Mutating a minibinder against a halobacterial acyl-CoA thioesterase

The starting design is an 88-residue minibinder that rests one helix and one strand against an acyl-CoA thioesterase from Halobacteria. All structures and binding outcomes here come from computed models of the complex, not from measurements.

Target sequence, possibly a single domain of the enzyme: MFTHTVTARFEDIDYAGRVFYGRLFNYVHVAEEEWFDEMGYPIPKLDEELGVLFPIAHAEGDFRGPIELGDDVEVQVGVDSIGTKSFDVRALAHNVTNGYEAFEIELTRVCLSTREPGTTVEIPDEFRTALEAHEWD

Starting binder sequence: SKLKLISFTVDKDGDSVEAKVEAEKATQLEDVDFALQEAQKRGWLGDKDRELVFTIVGEDTITTLPILYEKIGPDEVKISVDITIEVN

Folding the sequences together gives this model.
């Protein structure tokens, strides 16, 4: 698991004074970028050295409580499952300021070749090993 | 990148929406964020379960975003999105 904290900013707020759902997917994406950096596989390295990228094929969220301007949110990300050519990331977000679970998001990422565009390929073994080290318990 | 809603169709019961968007090159999450923001602005994410399909036409790609919105409770919603990209 990897943990990243985000503070809700004015640009994230909708008419109701809450962070809108689309922005919450981005909170998870930022946490994922930090996580990939931490495990030693920043996105440029995946492309340049391993010849792969991991676009999203499916995203879903369960949004259980508001996030308002200035709230601190703790986003925990980890691997939910690992397939041959895809993996699922599970994210849980806790509203630290208000003390409740704000949302849960799951993303399905598919392994595509950057060297043979449009081609789905197997997850490279070294990256698979890194993902296996960060599975949810 | 810049996204612009071009047109949309709502069925007679308001259960589903199809929307067409033009885009300069954008990331997948920018596409999803734009779609959900437009849906919010137009009242498509209210107290009713709804199916939305956004077709985002770029210069080199067509991205299709089927979105399911489900109102679970007073303060709980579920949103799911499939993302399909066709390259020209």
């Amino acid at each position: 698991m990897f943990t990243h904290t985000v503070t809700a900013r004015f640009e994230d707020i909708d008419y109701a004074g809450r962070v809108f759902y689309g922005r919450l997917f981005n909170y998870v994406h930022v946490a994922e970028e930090e996580w990939f950096d931490e495990m030693g596989y920043p996105i440029p390295k995946l492309d340049e050295e391993l010849g792969v990228l991991f676009p999203i094929a499916h995203a879903e969220g369960d949004f259980r409580g508001p996030i308002e301007l200035g709230d601190d949110v703790e986003v925990q990300v980890g691997v939910d499952s690992i397939g041959t050519k895809s993996f699922d990331v599970r994210a849980l977000a806790h509203n630290v300021t208000n003390g409740y679970e704000a949302f849960e998001i799951e993303l399905t990422r598919v392994c595509l070749s950057t060297r043979e565009p449009g081609t789905t390929v197997e997850i490279p073994d070294e990256f698979r090993t890194a993902l296996e080290a960060h599975e949810w318990d | 990148s810049k996204l612009k809603l071009i047109s949309f169709t709502v069925d007679k019961d308001g259960d589903s929406v199809e929307a067409k968007v033009e885009a300069e090159k954008a990331t997948q999450l920018e596409d999803v964020d734009f779609a959900l923001q437009e849906a919010q602005k137009r009242g498509w994410l209210g107290d009713k379960d709804r199916e939305l399909v956004f077709t985002i036409v770029g210069e080199d790609t067509i991205t299709t975003l089927p979105i399911l919105y489900e109102k679970i409770g007073p303060d709980e919603v579920k949103i799911s999105v499939d993302i399909t990209i066709e390259v020209n």

Binder strand 5 pairs with a target strand: Val77, Ile79, Val81 and Ile83 form backbone hydrogen bonds with target Phe63, Gly61, Ala59 and Ala57, respectively. Binder helix 1 runs from Gln28, beside target Pro55 and Ile56, past Leu36, on target Gly22 and Phe25, to Gln40, on target Phe20. Each variant is made from the baseline, the best design so far, and every mutation is in the binder.

1. Is a gain, a loss or no change predicted from Gln28→Val + Val81→Asn? Result: A large loss. In the baseline, Gln28 hydrogen-bonds to the backbone of target Ile56, and Val81 pairs with target Ala59. The variant cannot be placed reliably, so its contacts are unknown. Valine suits helices poorly and asparagine suits strands poorly, so either could be responsible.

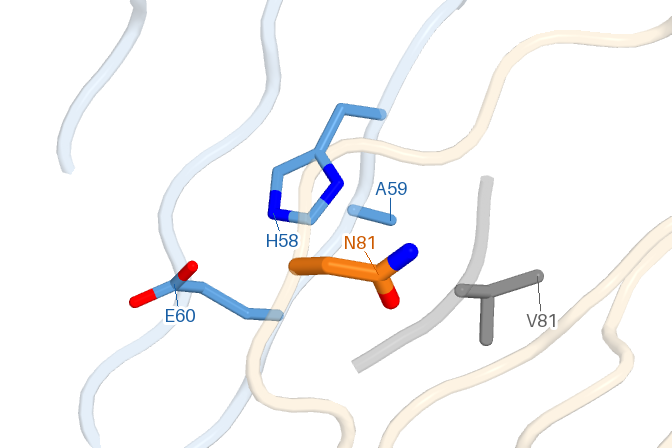
Val81→Asn is laid onto the baseline pose near target His58, Ala59 and Glu60, with the old side chain gray, the new one orange and target residues blue. Only one of the repeated predictions is pictured each time, with dashes for its possible hydrogen bonds; the text goes by what most predictions agree on, which may be fewer bonds.

2. Would Gln40→Arg + Asp75→Asn be expected to give a better binder? Result: No, a far worse one. Arg40 keeps the helix's contact with target Phe20 and adds a salt bridge to target Asp14. Loop residue 75 only grazes the target in either form, while binder Lys78 leaves target Asp62. These contacts do not explain so large a loss, and neither mutation can be singled out.

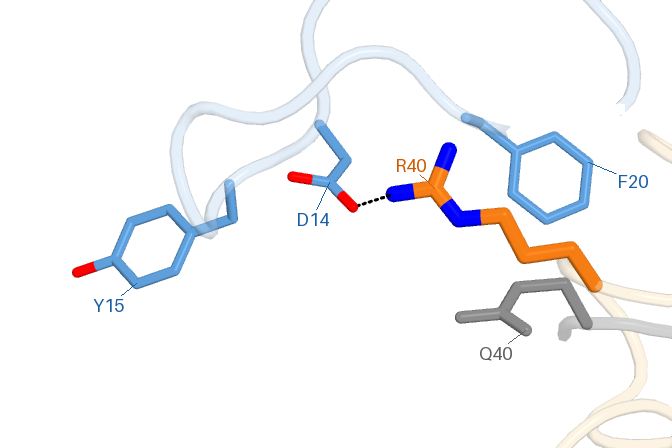
Gln40→Arg is shown with target Asp14, Tyr15 and Phe20.

3. How does Gln28→Leu + Leu45→Ile fare against the baseline in the models? Result: Far worse. Leu28 still touches target Ile56 but cannot hydrogen-bond to it through its side chain, and it loses target Pro55. Loop residue 45 stays on target Phe20, while binder Leu36 slips off target Phe25. The helix may sit less well, through either mutation.

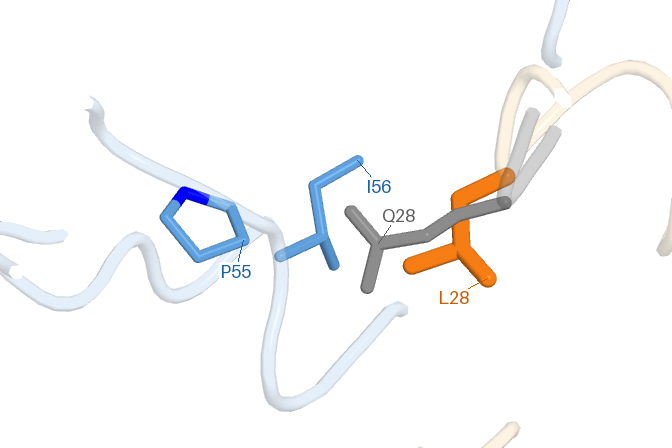
Gln28→Leu is shown beside target Pro55 and Ile56.

4. How does Leu29→Ile + Ile79→Leu change predicted affinity? Result: It probably leaves it about unchanged, and the baseline stays. Helix residue 29 keeps target His29 and trades target Ile56 for Asn26. Leu79 preserves the packing against target Tyr21 and Phe63 and the backbone bond to target Gly61. Both sites seem to tolerate a hydrophobic side chain of equal size.

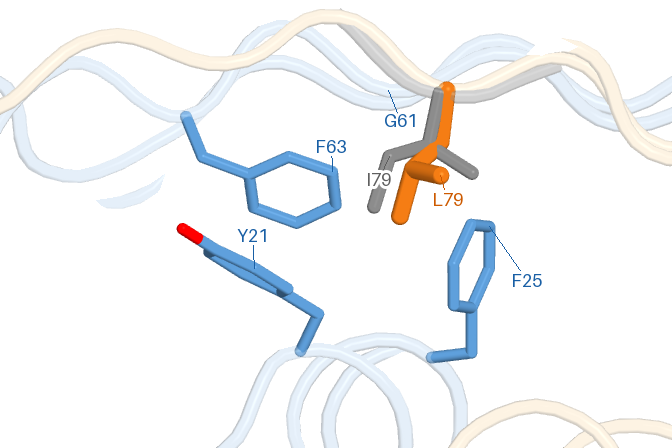
Ile79→Leu is shown among target Tyr21, Phe25, Gly61 and Phe63.

5. Do the models show a gain, a loss or no change from Ser80→Asn + Asp82→Thr? Result: A loss. On strand 5, Asn80 adds a hydrogen bond to target Glu60, which serine only touches, and Thr82 retains the bond to target His58. Asparagine's weak strand preference or the removal of a charge near the histidine might outweigh the added bond.

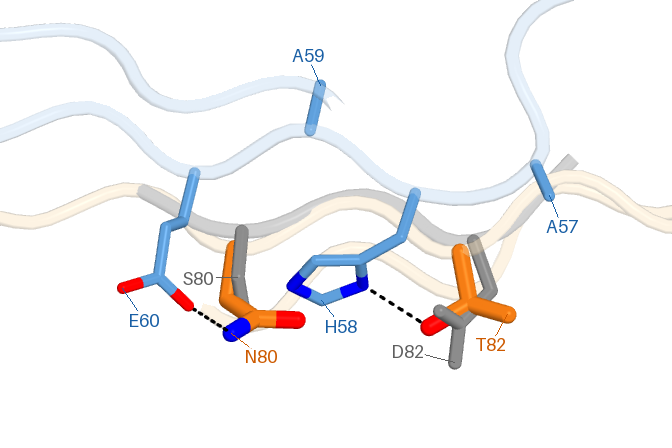
Ser80→Asn and Asp82→Thr are shown along target Ala57, His58, Ala59 and Glu60.

6. Is Glu22→Asn + Phe54→Asn predicted to make a better binder? Result: No, a much worse one. Neither binder Glu22, on strand 2, nor Phe54, on strand 3, has a lasting target contact, and the variant has no dependable binding position. Replacing a large hydrophobic residue with a small polar one may undermine the binder's own fold.

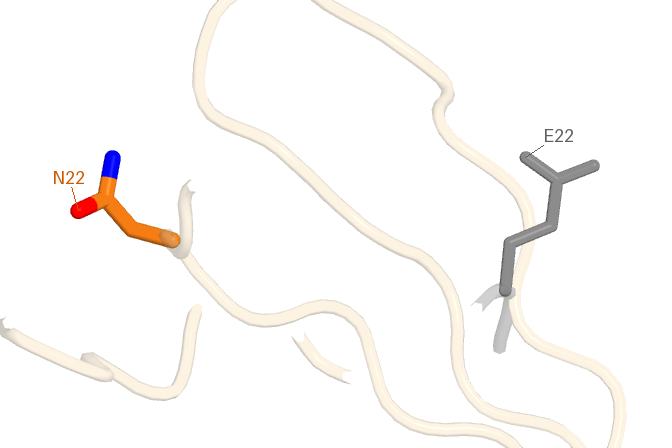
Glu22→Asn is laid onto the baseline pose, with no target residue near enough to draw.

7. How is Leu36→Asn + Glu76→Ile expected to compare with the baseline? Result: It fares far worse. Leu36 originally covers target Gly22 and Phe25, while Glu76, on strand 5, lies against target Asp62 and Arg64. The variant's placement is too uncertain to assign contacts. Any relief of the repulsion between the two acids may be outweighed by putting polar asparagine on a hydrophobic patch.

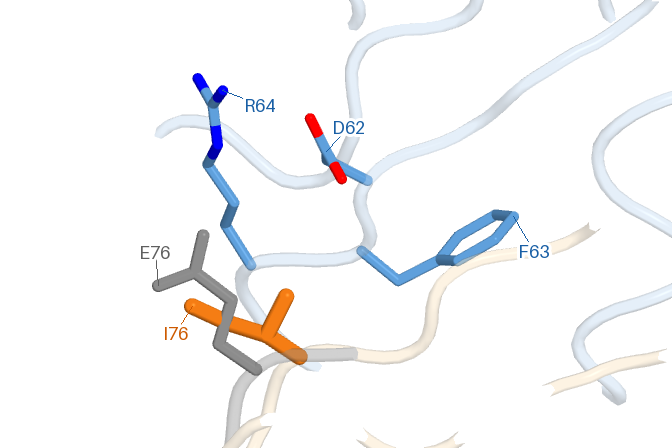
Glu76→Ile is shown with target Asp62, Phe63 and Arg64.

8. What does Gln28→Met + Leu36→Met do to modelled affinity? Result: Probably little, so the baseline is kept. Met28 gives up the hydrogen bond to target Ile56 and lies against target Pro55 and Leu112, suggesting that the bond is not indispensable. Met36 holds target Gly22 and Phe25 and adds Tyr21. Flexible hydrophobic packing may offset losses elsewhere, such as binder Leu45 leaving target Phe20.

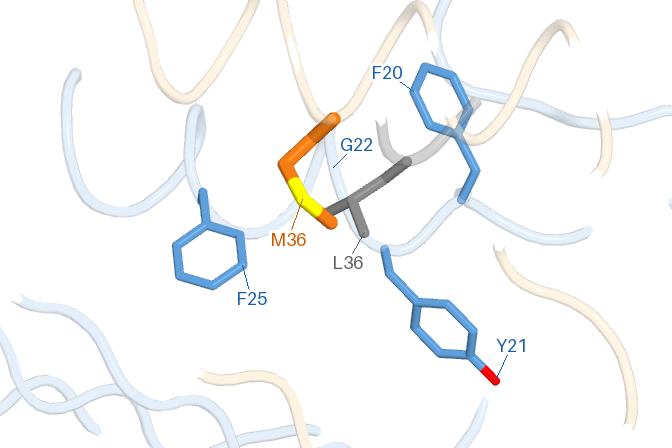
Leu36→Met is shown against target Phe20, Tyr21, Gly22 and Phe25.

9. Is the computed effect of Glu22→Val + Gln40→Arg a gain, a loss or no change? Result: A loss. Arg40 again adds a salt bridge to target Asp14 while staying on target Phe20. Binder residue 22 remains outside the interface, and binder Ser80 loses target Glu60. The cost may lie within the binder, but the contacts do not settle it.

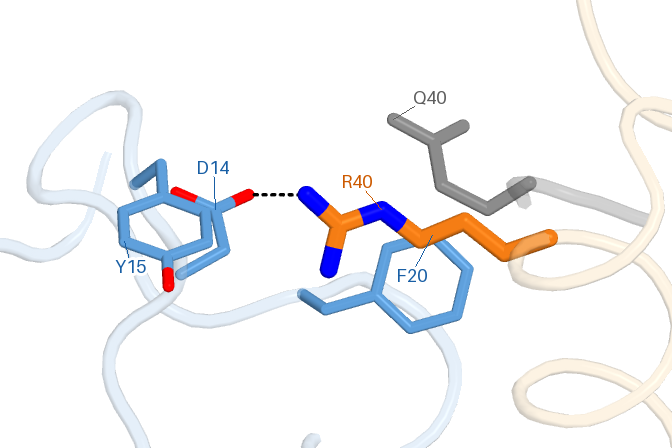
Gln40→Arg is shown near target Asp14, Tyr15 and Phe20.

10. Would Asp75→Val + Ile79→Tyr give a better predicted binder? Result: No, a far worse one. In the baseline, Asp75 only brushes the target, whereas Ile79 nestles against target Tyr21 and Phe63. No trustworthy arrangement emerges for the variant. Tyrosine may be too bulky beside those rings, or valine may distort the loop leading into strand 5.

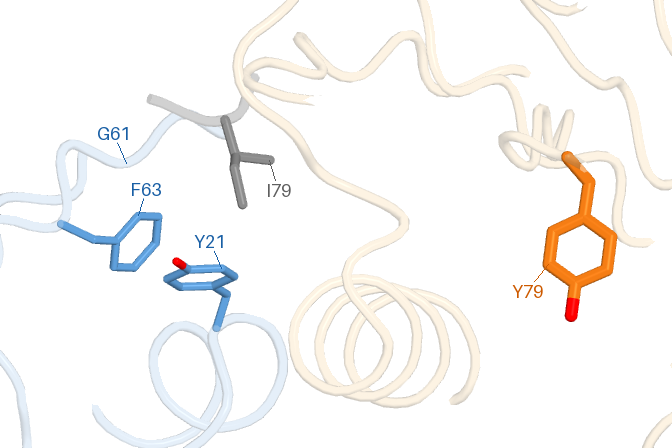
Ile79→Tyr is laid onto the baseline pose beside target Tyr21, Gly61 and Phe63.

11. How do the models rate Gln37→Glu + Ile83→Thr against the baseline? Result: It fares worse. Helix residue 37 leaves target Phe20 for a salt bridge with target Arg23. Thr83 keeps its strand pairing and hydrogen-bonds to the backbone of target Ile56, while binder Gln28 loses its own bond there and its contact with target Pro55. The new polar contacts apparently do not repay what is lost.

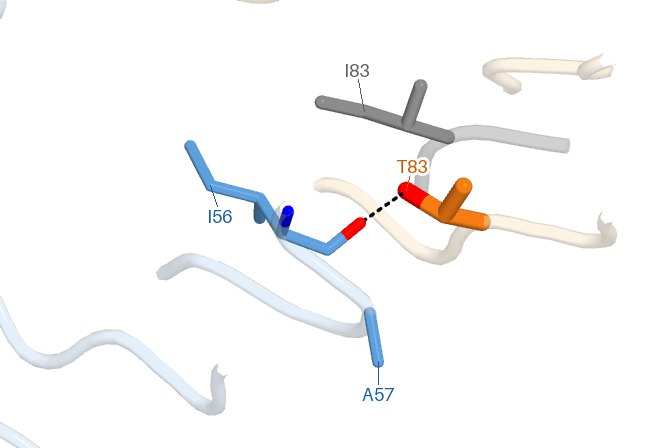
Ile83→Thr is shown with target Ile56 and Ala57.

12. How does Gln28→Lys + Leu36→Tyr change expected affinity? Result: It probably lowers it sharply. Lys28 loses target Ile56 and only skims target Pro55. Tyr36 still meets target Gly22 and Phe25, but binder Leu45 comes off target Phe20. A looser start to the helix, crowding by the larger ring, or both could account for this.

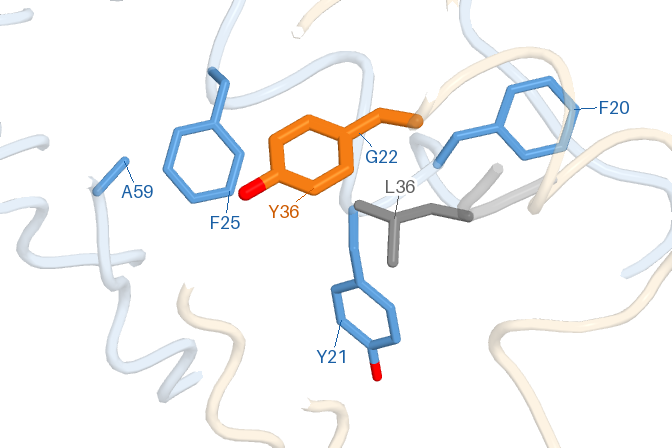
Leu36→Tyr is shown among target Phe20, Tyr21, Gly22, Phe25 and Ala59.

13. Is a gain, a loss or no change predicted from Asp33→Glu + Leu52→Phe? Result: A gain, and this variant becomes the baseline. Helix residue 33 keeps target Gly22 and, now one carbon longer, forms a salt bridge with target Arg23. Binder Leu29 and Val32 pick up target Phe25, and Leu29 also reaches target Leu107. Residue 52, on strand 3, has no regular target contact in either form. The bridge is a plausible cause, though Phe52 may help from within the fold.

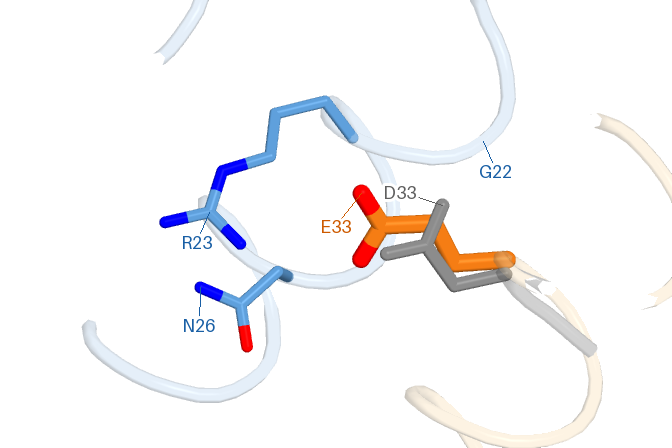
Asp33→Glu is shown with target Gly22, Arg23 and Asn26.

14. Would Val77→Leu + Ile83→Asn be expected to improve on the baseline? Result: No, it is far worse. The original residues hold opposite ends of the paired strand, Val77 against target Tyr21 and Ile83 against target Ile56 and Ala57. The variant does not settle convincingly on the target. Removing two β-branched side chains, which favor strands, may weaken the pairing.

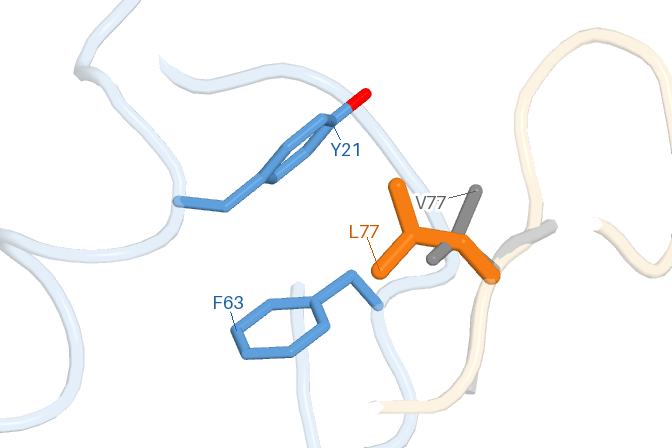
Val77→Leu is shown beside target Tyr21 and Phe63.

15. How is Leu36→Thr + Ser80→Thr predicted to fare against the baseline? Result: Worse. Leu36 now spans target Phe20, Gly22 and Phe25, whereas Thr36 touches target Tyr21 and Gly22 and misses both phenylalanines. Binder Glu33 also loses its bridge to target Arg23. Residue 80 makes only glancing contact either way, so the smaller side chain at 36 is the likelier cause.

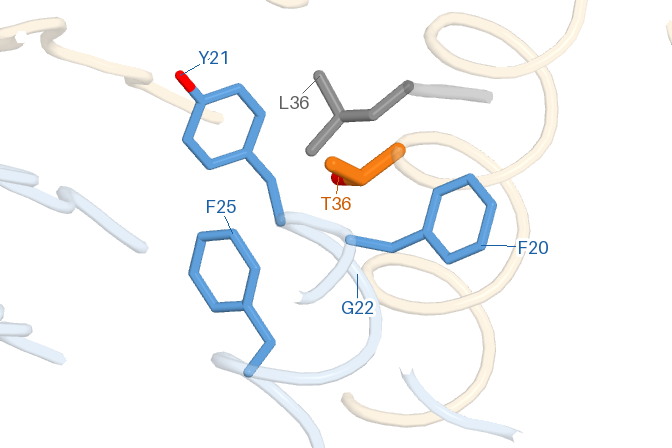
Leu36→Thr is shown against target Phe20, Tyr21, Gly22 and Phe25.

16. What does Gln40→Arg + Glu51→Lys do to computed affinity? Result: It probably raises it, and both mutations join the baseline. Arg40 keeps target Phe20 and bridges to target Asp14, while residue 51, on strand 3, stays out of the interface. The same bridge appears in variants 2 and 9, which lose, so it does not guarantee a gain. The partner mutation or the changed baseline presumably makes the difference.

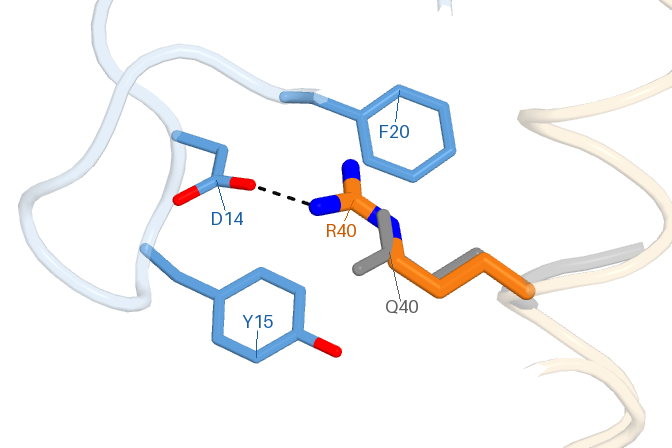
Gln40→Arg is shown beside target Asp14, Tyr15 and Phe20.

17. Do the models show a gain, a loss or no change from Glu76→Trp + Val77→Tyr? Result: A large loss. Trp76 replaces a like-charge encounter with target Asp62 by a hydrogen bond. Tyr77 keeps target Tyr21 and the strand pairing, and adds packing against target Phe63. These favorable-looking contacts leave the result unexplained, though two bulky neighbors might strain the strand's end.

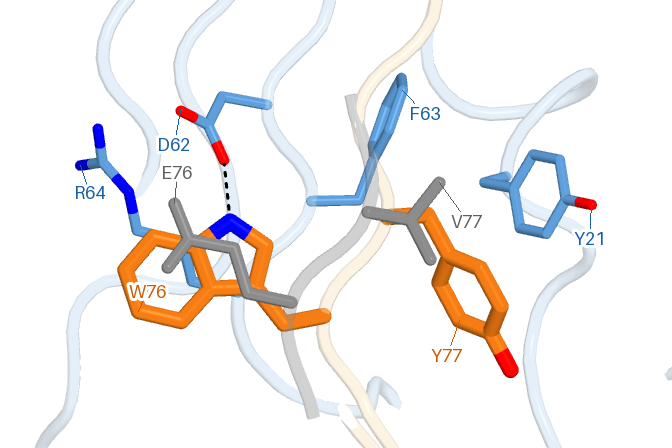
Glu76→Trp and Val77→Tyr are shown with target Tyr21, Asp62, Phe63 and Arg64.

18. Is Asp31→Met + Ile62→Arg predicted to make a better binder? Result: Yes, and it becomes the baseline. Neither binder residue 31, on helix 1, nor 62, on strand 4, touches the target consistently before or after, so the contacts offer no explanation. Methionine favors helices more than aspartate does and might steady helix 1, but the two mutations are not tested separately.

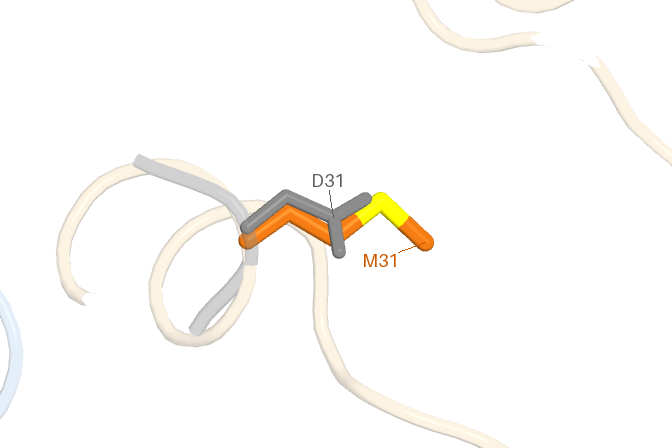
Asp31→Met is shown with no target residue close enough to draw.

19. How does Leu36→Gln + Lys78→Gln compare with the baseline in the models? Result: It fares far worse. Gln36 keeps target Phe20 and Gly22 but loses Phe25. On strand 5, residue 78 trades packing against target Asp62 for a hydrogen bond to it. A polar group on the hydrophobic patch probably hurts, as may removing a positive charge beside an acidic target residue.

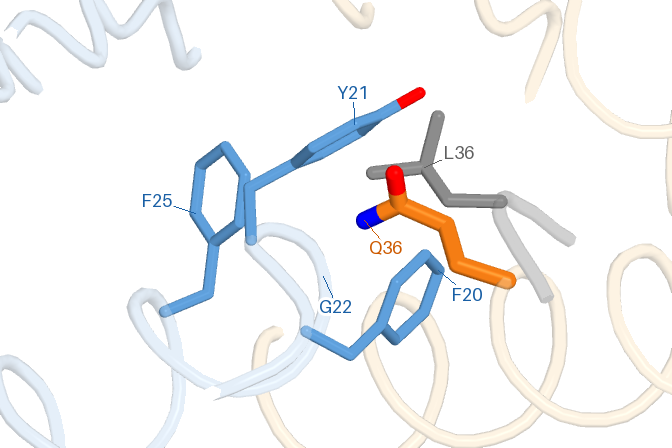
Leu36→Gln is shown among target Phe20, Tyr21, Gly22 and Phe25.

The best design overall is variant 18, which is predicted to bind far better than the start. It carries Asp31→Met + Asp33→Glu + Gln40→Arg + Glu51→Lys + Leu52→Phe + Ile62→Arg.

Final binder sequence: SKLKLISFTVDKDGDSVEAKVEAEKATQLEMVEFALQEARKRGWLGDKDRKFVFTIVGEDTRTTLPILYEKIGPDEVKISVDITIEVN

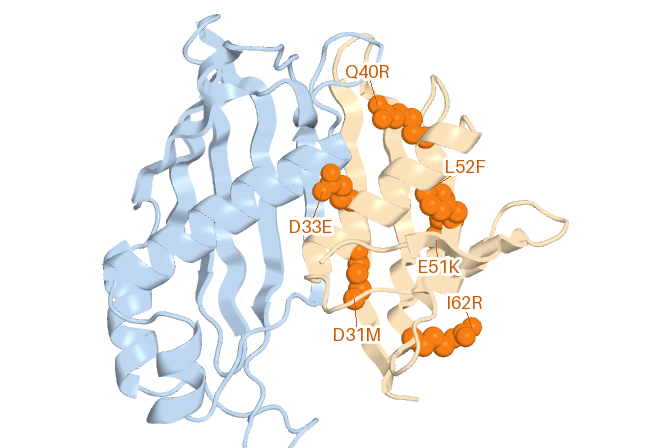
The final complex is shown with the target pale blue, the binder pale orange and the side chains that differ from the start as orange spheres.

Against this target, the predictions favor a binder strand whose residues 77, 79, 81 and 83 pair with the target backbone from Phe63 to Ala57. Valine and isoleucine suit these positions, and leucine appears tolerated at 79. Variants that put tyrosine, asparagine or threonine into this row all lose.

On the binder helix, the models favor aliphatic side chains at 29, 32 and 36, around target Phe25. Position 36 does best with leucine or methionine, while variants with polar residues or tyrosine there fall behind. Gln28 is worth keeping beside target Pro55 and Ile56, with methionine a possible substitute. Around this patch, the preferred design pairs binder Glu33 with target Arg23 and binder Arg40 with target Asp14, while binder Gln37 and Leu45 cover target Phe20.

The predictions argue against crowding the paired strand, making hydrophobic anchors polar, or trusting a new hydrogen bond or salt bridge on its own. Every gain includes a mutation outside the interface, so the supporting fold may matter too. Because all mutations come in pairs, each preference for a single position remains an inference.